# Fitting a minibinder to alpha-fetoprotein

A tyrosine, its ring suited to nonpolar neighbours and its hydroxyl to hydrogen bonds, stands on a helical surface in the albumin domain of human alpha-fetoprotein. That surface is the target for a 77-residue minibinder made of three helices and a tail loop.

Target sequence: KYIQESQALAKRSCGLFQKLGEYYLQNAFLVAYTKKAPQLTSSELMAITRKMAATAATCCQLSEDKLLACGEGAADIIIGHLCIRHEMTPVNPGVGQCCTSSYANRRPCFSSLVVDETYVPPAFSDDKFIFHKDLCQAQGVALQTMKQEFLINLVKQKPQITEEQLEAVIADFSGLLEKCCQGQEQEVCFAEEGQKLIS

Starting binder: NEAARRVAREIISGARAGKRAHRRVNGDGDKDALDDFDELANFFQRLLDLPDLTDEEVRFIYFFRFFFLIPFSFIGF

A model of the two together, with the target as the first chain:
Amino acid sequence: KYIQESQALAKRSCGLFQKLGEYYLQNAFLVAYTKKAPQLTSSELMAITRKMAATAATCCQLSEDKLLACGEGAADIIIGHLCIRHEMTPVNPGVGQCCTSSYANRRPCFSSLVVDETYVPPAFSDDKFIFHKDLCQAQGVALQTMKQEFLINLVKQKPQITEEQLEAVIADFSGLLEKCCQGQEQEVCFAEEGQKLIS
Amino acid sequence: NEAARRVAREIISGARAGKRAHRRVNGDGDKDALDDFDELANFFQRLLDLPDLTDEEVRFIYFFRFFFLIPFSFIGF
Repeated sequence: KYIQESQALAKRSCGLFQKLGEYYLQNAFLVAYTKKAPQLTSSELMAITRKMAATAATCCQLSEDKLLACGEGAADIIIGHLCIRHEMTPVNPGVGQCCTSSYANRRPCFSSLVVDETYVPPAFSDDKFIFHKDLCQAQGVALQTMKQEFLINLVKQKPQITEEQLEAVIADFSGLLEKCCQGQEQEVCFAEEGQKLIS
Repeated sequence: NEAARRVAREIISGARAGKRAHRRVNGDGDKDALDDFDELANFFQRLLDLPDLTDEEVRFIYFFRFFFLIPFSFIGF
């Protein structure tokens, strides 16, 4: 009974994911993995989380009784890439500890990783949070990339950000776009409002 | 079991935040989506209500967290 309920739950979650899309799921991965491995570059974080979202979409095409095996196999591959990345240039002690675990223990280790305690956020710099008027014309992938860079910079600046705080910042981001894209002197607007968004 | 319980609490928190965000953007019109968020939270809450978690339950919690991060704040973003 439990096994059937858990399989049905995973399949229903796939349905919800399909309604929301890969971009939405990738954003959740971005926040989670930027907290776990803030030492990775924005490009690295976007690439690995894009793979996570894509493999979730692939697995979600399977019948409910195959979802767990598909997800665990995909996770093992993704973890392997991350651990190879760590071998090339160590990421942080938490990632290292998970990568030296037995292969069976790697998935639980990464799932339970928390904010990297060794990470010291950089000094606040307005440069990373200044939005440009090009944001007002951006659509599709370009807009998504700009939003994802903002998410990564935000979490790297505030690794302990709570879900409630993040929700508030994201809601304010929508207001920032409406305000600054409607008026004159868009660059000045973005500079002022961007700083407020982060404080 | 304590690490897995911590992960399950994160799943529940995400599901509840996702429901709030979905309702904020879409109102109450998409009851199926709102029910899905409720079912997620309720399922993991029932696991937390158990005195002990089986290895299968722990395995599922970690699998679910790894692949089904509930993006509570990104609906409409």

Every structure and binding outcome here is computed rather than measured.

The tyrosine is target Tyr24, beside the binder's tail. Binder helix 2 follows the target's first helix, helix 3 lies among several target helices, and helix 1 reaches target Ser112 and Glu167. Edits are always to the binder, and each candidate is built on the best design so far and compared with it.

## Helix contacts and the adjoining tail

Phe66 to Asn and Phe67 to Lys replace rings lying against target Ala75 and Ile79, and target Thr55, Ala56 and Gly71, respectively. How would you characterise their impact on the bound state?

It is predicted to be destabilised, so the starting design stays. Asn66 hydrogen-bonds to target Ser111 and Lys67 to target Thr55. These bonds probably fail to repay the cost of placing polar groups in nonpolar surroundings.

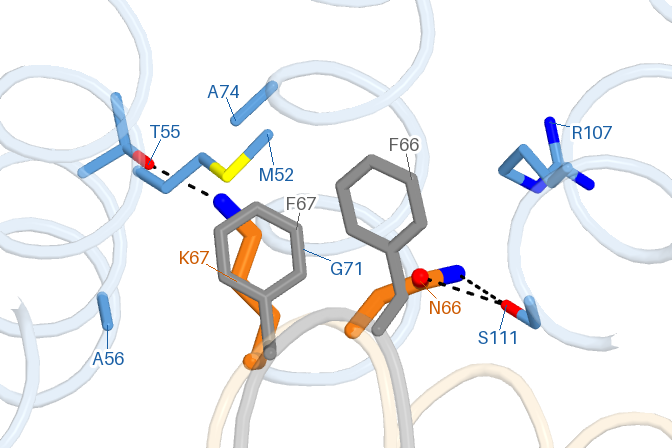
Phe66 to Asn and Phe67 to Lys near target Thr55, Ala56 and Ser111, with old side chains gray, new ones orange and target residues blue. These views use one predicted model apiece and draw its polar contacts as dashes; the discussion ignores those that don't recur across predictions.

Phe43 to Val changes a ring spanning target Tyr2, Glu5, Ser6 and Leu9. It comes with Val7 to Asn at target Ser112, and the peripheral Ser13 to Thr and Asp35 to Tyr. Is the effect on affinity positive, negative or null?

Strongly negative, by prediction. Asn7 hydrogen-bonds to target Ser112 and Tyr35 meets target Arg12, but Val43 reaches only target Leu9. Losing the ring's broad coverage is the likeliest cause.

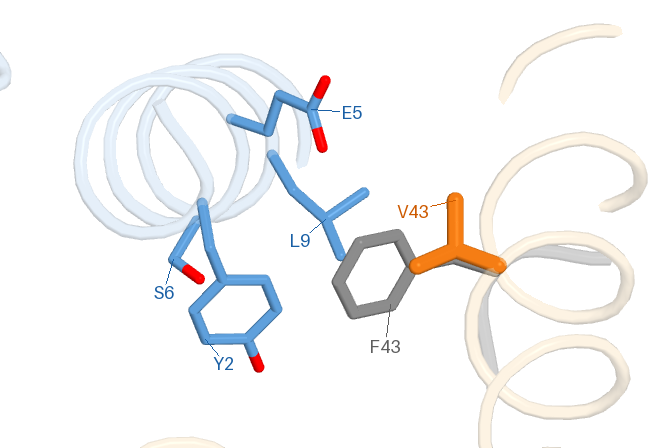
Phe43 to Val beside target Tyr2, Glu5, Ser6 and Leu9.

Asp36 to Thr alters a residue grazing target Arg12 and Leu16, and Leu69 to Pro one against target Ala28, Phe29 and Ala32. Phe74 to Val shrinks a ring reaching from target Asn27 to Leu151 and Ile170. What binding outcome do you expect?

Binding is likely improved, and all three edits carry forward. Thr36 settles against target Arg12 and Leu16, Pro69 keeps target Phe29, and Val74 keeps target Asn27, Ala28 and Ile170. Threonine's packing or a proline-stiffened tail may outweigh the contacts given up.

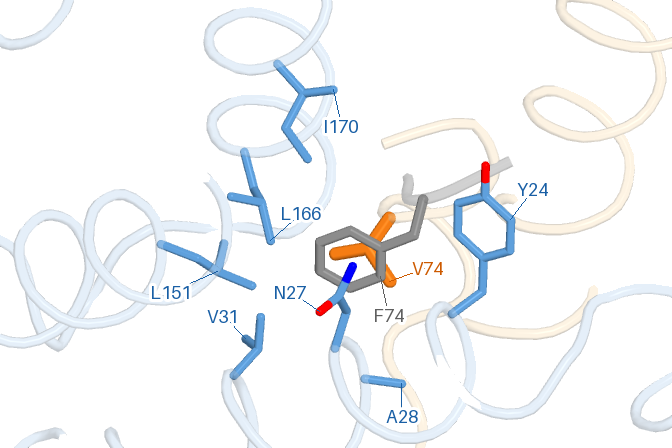
Phe74 to Val among target Asn27, Ala28, Leu151 and Ile170.

Val74 to Leu enlarges that valine, while Phe67 to Met replaces the ring against target Thr55, Ala56, Cys59 and Gly71. What happens to the bound state?

It is essentially unaltered in the model, and neither edit is kept. Met67 retains most of the ring's neighbours, and Leu74 adds target Tyr24, Leu151 and Leu166. Both positions seem to accept different nonpolar shapes.

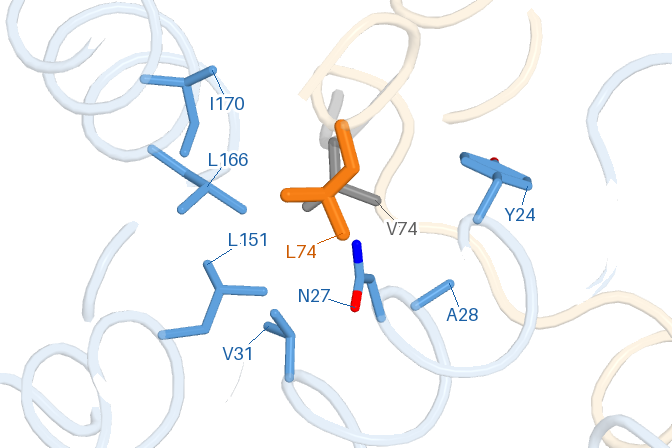
Val74 to Leu among target Tyr24, Leu151, Leu166 and Ile170.

Gly76 to Ala changes a residue without a steady partner, and Phe77 to Met one touching target Lys147, Ile170 and Phe173. Which way, if any, does affinity move?

The computed effect is about null. Met77 loses target Phe173 but keeps the other contacts, including a backbone hydrogen bond to target Lys147, which may be enough.

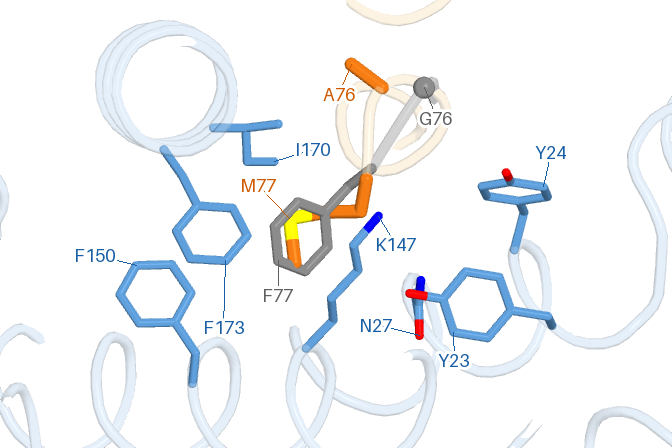
Gly76 to Ala and Phe77 to Met near target Lys147, Ile170 and Phe173.

## Helix 3 and its flanks

Arg59 to Asn replaces a salt-bridge partner of target Glu72. Phe66 to Val changes the ring on target Ala75 and Ile79, and Phe68 to Thr the ring among target Ser13, Cys14, Phe17 and Cys60. How should binding compare with the best design so far?

It is likely impaired. Asn59 has no steady partner, Val66 shifts to target Ser111, and Thr68 keeps only target Phe17. Small branched side chains probably leave the rings' spaces underfilled.

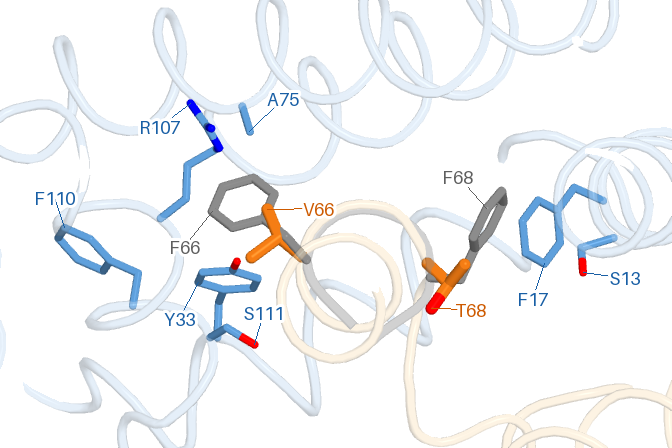
Phe66 to Val and Phe68 to Thr near target Phe17, Ala75 and Ser111.

Arg20 to Ser and Phe72 to Met alter residues skimming the acidic patch around target Glu163 and Glu167, while Glu57 to Tyr alters one on target Tyr2. How is the bound state affected?

It is slightly destabilised in the prediction. Ser20 hydrogen-bonds to target Glu167, Met72 reaches target Phe17, and Tyr57 stays on target Tyr2. These contacts do not explain the decline.

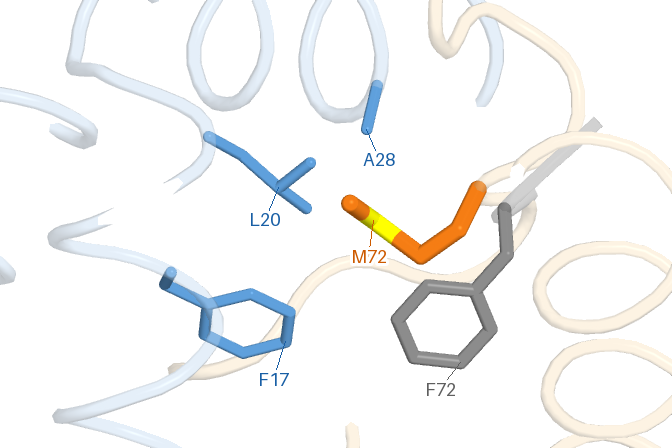
Phe72 to Met near target Phe17, Leu20 and Ala28.

Glu56 to Val and Glu57 to Ile replace acids resting on target Ile3 and Tyr2. Is their effect on affinity positive, negative or null?

Negative, as modelled. Both contacts persist, though binder Phe68 loses target Cys60. Adjacent beta-branched residues may suit helix 3 poorly, even opposite nonpolar partners.

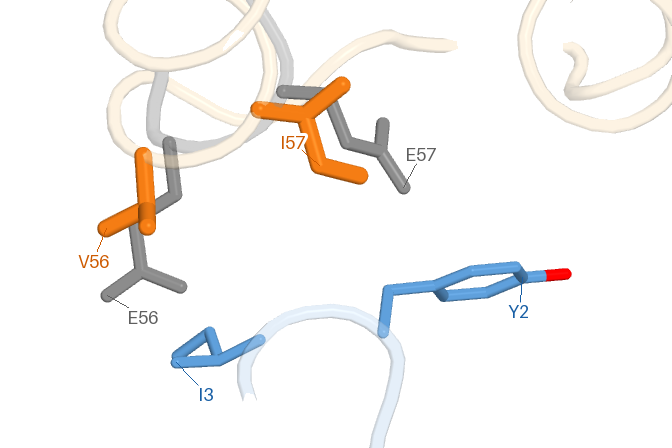
Glu56 to Val and Glu57 to Ile beside target Tyr2 and Ile3.

Glu56 to Phe and Ser73 to Phe put rings at positions touching target Ile3 and Glu163, respectively. What is the expected binding outcome?

Likely comparable to the best design so far. Phe56 adds target Ser6 and Leu68, and Phe73 adds target Val31, Leu166 and Glu167. Covering this partly polar surface may cost about as much as it returns.

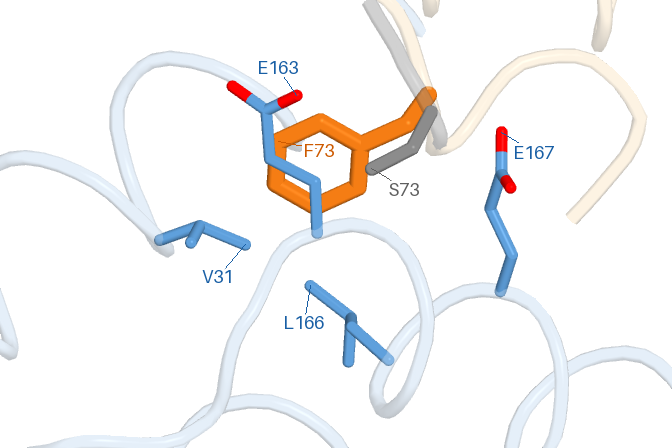
Ser73 to Phe near target Val31, Glu163, Leu166 and Glu167.

This candidate combines Arg24 to Tyr at a salt bridge with target Glu167, Phe66 to Trp at target Ala75 and Ile79, and Pro71 to Asn at target Ala28. How does the bound state respond?

It is predicted to be destabilised. The bridge disappears, although Trp66 reaches further, to target Tyr33, Met52 and Phe110, and Asn71 hydrogen-bonds to target Glu163. Tryptophan may crowd its pocket, or asparagine may sit poorly against target Val31 and Ala32.

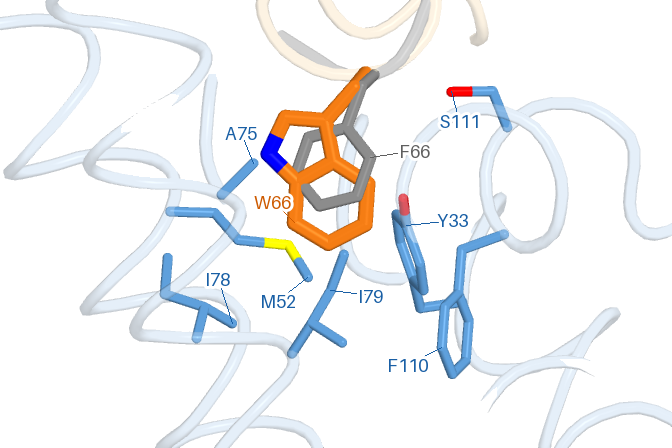
Phe66 to Trp among target Tyr33, Met52, Ile79 and Phe110.

## The tail and the rim

Ile70 to Phe and Phe77 to Val change tail residues on target Phe17 and on target Lys147, Ile170 and Phe173. They accompany Glu56 to Gly at target Ile3, and Gly14 to His at a position with no steady partner. What is the effect on affinity?

Slightly negative, by computation. His14 hydrogen-bonds to target Glu163, but target Ile3, Phe17 and Phe173 lose these partners, and the backbone bond to target Lys147 goes. Any of those losses could contribute.

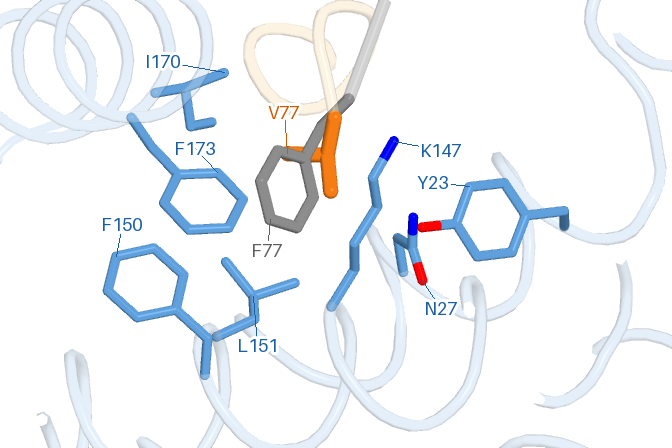
Phe77 to Val near target Lys147, Ile170 and Phe173.

Consider Thr36 to Ser at target Arg12 and Leu16, Arg65 to Asp at target Ser111, Ile75 to Ala at target Leu20, and Val58 to Ile away from the interface. How should this candidate bind?

Binding is likely much impaired. Ser36 only brushes target Leu16, Asp65 hydrogen-bonds to target Ser111, and Ala75 still meets target Leu20. Thinner packing and the loss of binder Arg46's bridge to target Glu5 may matter, but no single contact explains so large a drop.

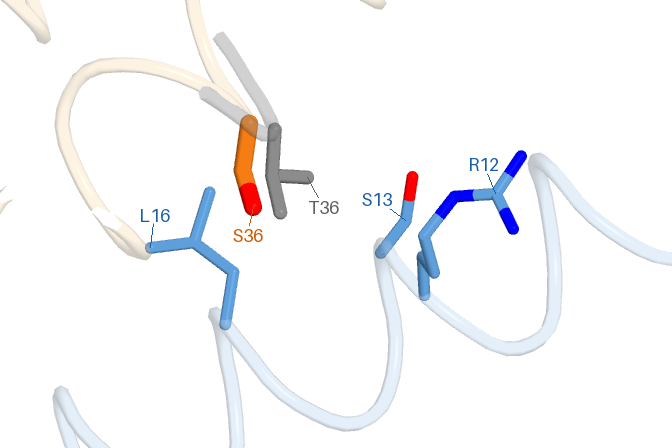
Thr36 to Ser beside target Arg12, Ser13 and Leu16.

Glu39 to Ala and Arg59 to Asn replace the salt-bridge partners of target Arg12 and Glu72. Phe67 to Gln changes the ring by target Ala56 and Cys59, and Phe72 to Pro one grazing target Glu163. What becomes of the bound state?

It is modelled as roughly unaltered. Gln67 keeps only target Ala56, and Pro72 rests on target Glu163. Asn59 hydrogen-bonds to target Glu72 and Arg107, while binder Asp32 bridges to target Arg12 and Lys19, perhaps compensating for the lost pairs.

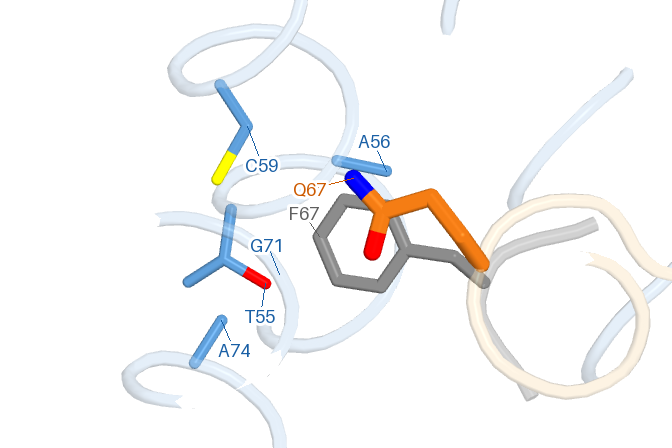
Phe67 to Gln near target Thr55, Ala56 and Cys59.

Arg24 to Tyr returns at the bridge to target Glu167, joined by Phe37 to Trp on target Leu16, Phe44 to His near target Leu9, and Pro69 to Ser on target Phe29. Is the affinity change positive, negative or null?

About null, in the prediction. The bridge goes, Trp37 adds target Phe17 and Leu20, and Ser69 keeps target Phe29. Neither the bridge nor the proline appears essential, though tryptophan could be masking a cost.

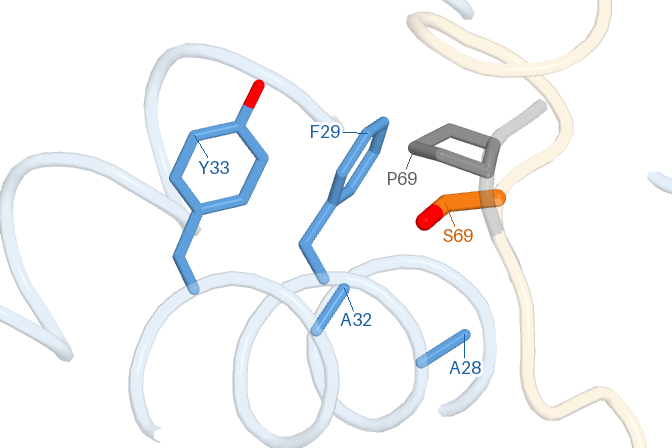
Pro69 to Ser near target Ala28, Phe29 and Ala32.

Glu56 to Trp, at target Ile3, accompanies Phe68 to Thr in the pocket around target Phe17 and Cys60, and Val74 to Gly at target Asn27, Ala28 and Ile170. What do you expect of binding?

It is likely impaired. Trp56 adds target Leu68 and a hydrogen bond to target Ser6, but Thr68 again holds only target Phe17 and Gly74 makes little contact. The added ring apparently cannot offset the lost tail packing.

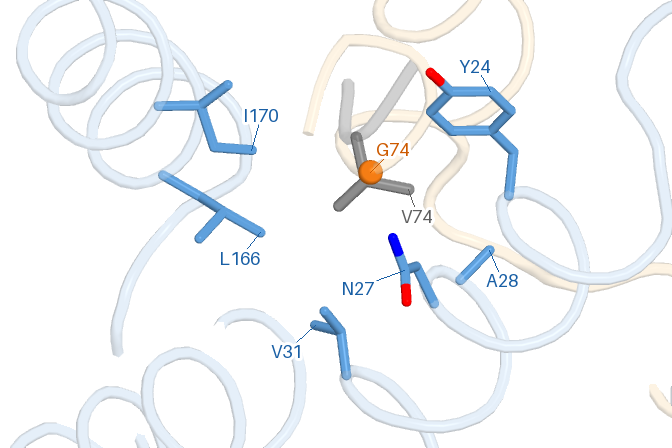
Val74 to Gly near target Tyr24, Asn27, Ala28 and Ile170.

## Around the target's first helices

Phe43 to Arg changes the ring spanning target Tyr2 to Leu9, Phe64 to Gln one on target Ser13, and Phe68 to Ile the one by target Cys14 and Cys60. How would you characterise the resulting bound state?

Destabilised, according to the model. Arg43 hydrogen-bonds to target Tyr2 and Ser6 and bridges to target Glu5, which loses binder Arg46. Gln64 makes scant contact, and Ile68 misses both cysteines. The polar gains probably do not replace the aromatic packing.

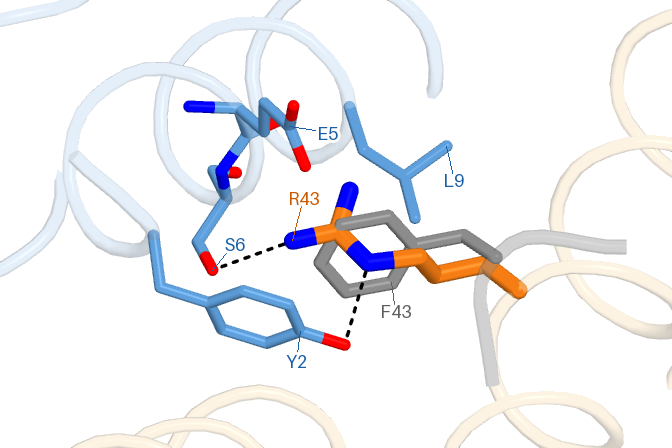
Phe43 to Arg beside target Tyr2, Glu5, Ser6 and Leu9.

Asn26 to Tyr, at a position without steady contact, joins Glu57 to Gln on target Tyr2, Phe67 to Met by target Ala56 and Cys59, and Phe72 to Pro near target Glu163. How should binding compare with the best design so far?

It is likely improved, and all four edits carry forward. Tyr26 skims target Leu20, Gln57 and Met67 keep the partners just named, and Pro72 settles on target Glu163. Proline may steady the tail, but it and Met67 each appear in earlier neutral candidates, so the credit stays with the combination.

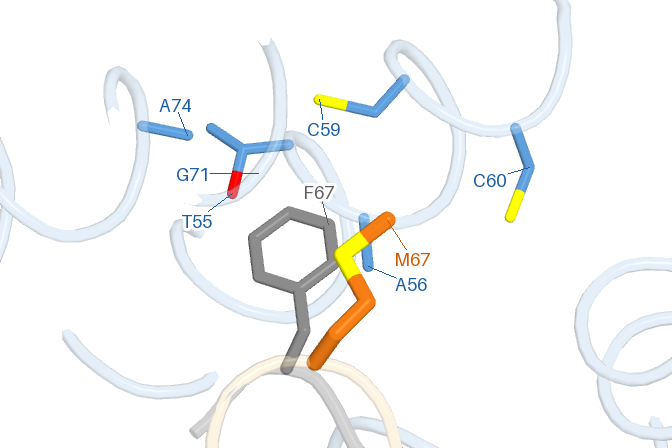
Phe67 to Met near target Ala56, Cys59 and Cys60.

Take Gln57 to Val on target Tyr2, Phe60 to Leu on target Ser6 and Ala10, and Tyr62 to Trp on target Pro108 and Ser111. What is their effect on affinity?

The computed effect is close to null. Val57 withdraws from target Tyr2 as Leu60 picks it up, and Trp62 adds target Ser112. Contact seems merely redistributed.

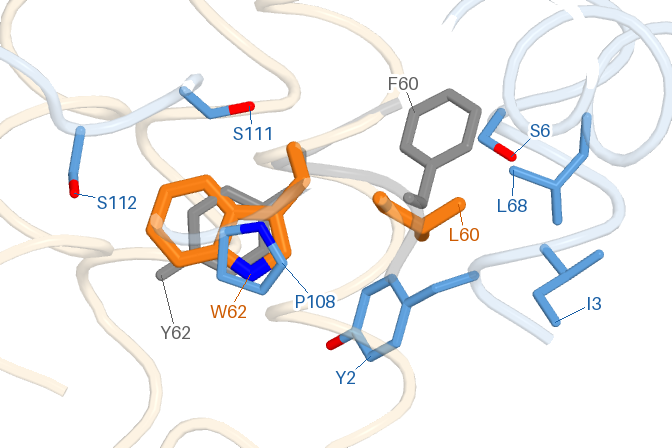
Phe60 to Leu and Tyr62 to Trp near target Tyr2, Ser6, Pro108 and Ser112.

Asp32 to Glu lengthens an acid bridging to target Arg12 and Lys19, and Pro71 to Leu changes a residue on target Ala28. What is the impact on the bound state?

It is predicted to be slightly stabilised, and both edits are kept. Glu32 retains only the bridge to target Lys19. Leu71 adds target Val31, and both it and binder Pro69 make backbone hydrogen bonds to target Tyr24, suggesting a better-seated tail.

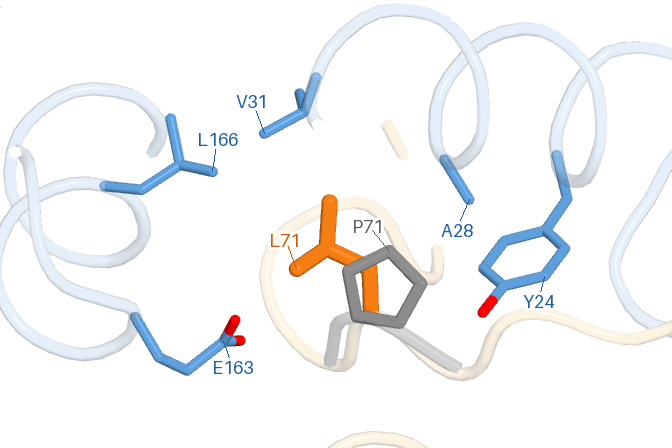
Pro71 to Leu near target Tyr24, Ala28 and Val31.

## The whole interface

That candidate is the best overall, with predicted binding far better than the start's. It carries Asn26 to Tyr, Asp32 to Glu, Asp36 to Thr, Glu57 to Gln, Phe67 to Met, Leu69 to Pro, Pro71 to Leu, Phe72 to Pro and Phe74 to Val.

Final binder: NEAARRVAREIISGARAGKRAHRRVYGDGDKEALDTFDELANFFQRLLDLPDLTDEQVRFIYFFRFMFPILPSVIGF

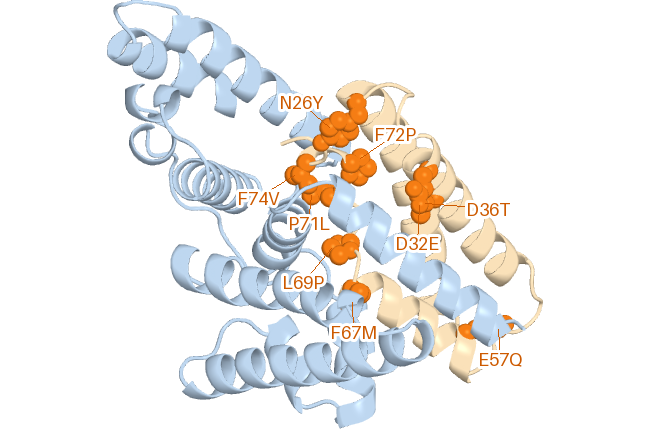
The final complex, with the target pale blue, the binder pale orange and side chains that differ from the start as orange spheres.

Because the edits come in groups, each position's needs are inferred. The predictions most consistently favor phenylalanine at binder positions 43, 66 and 68: the first across target Tyr2 to Leu9, the second on target Ala75 and Ile79, and the third by target Cys14, Phe17 and Cys60. Every candidate replacing one fares worse, whether the substitute is smaller, larger or more polar.

Around these rings, they favor threonine at binder position 36, methionine at 67, leucine at 71, a modest nonpolar side chain at 74, isoleucine at 75 and a long nonpolar one at 77. Prolines fit at 69 and 72, and acids at 30 and 32 complement target Lys19, although individual salt bridges appear exchangeable. The predictions discourage trimming several packing side chains together, pairing beta-branched residues at binder positions 56 and 57, and trading the three central rings for hydrogen bonds.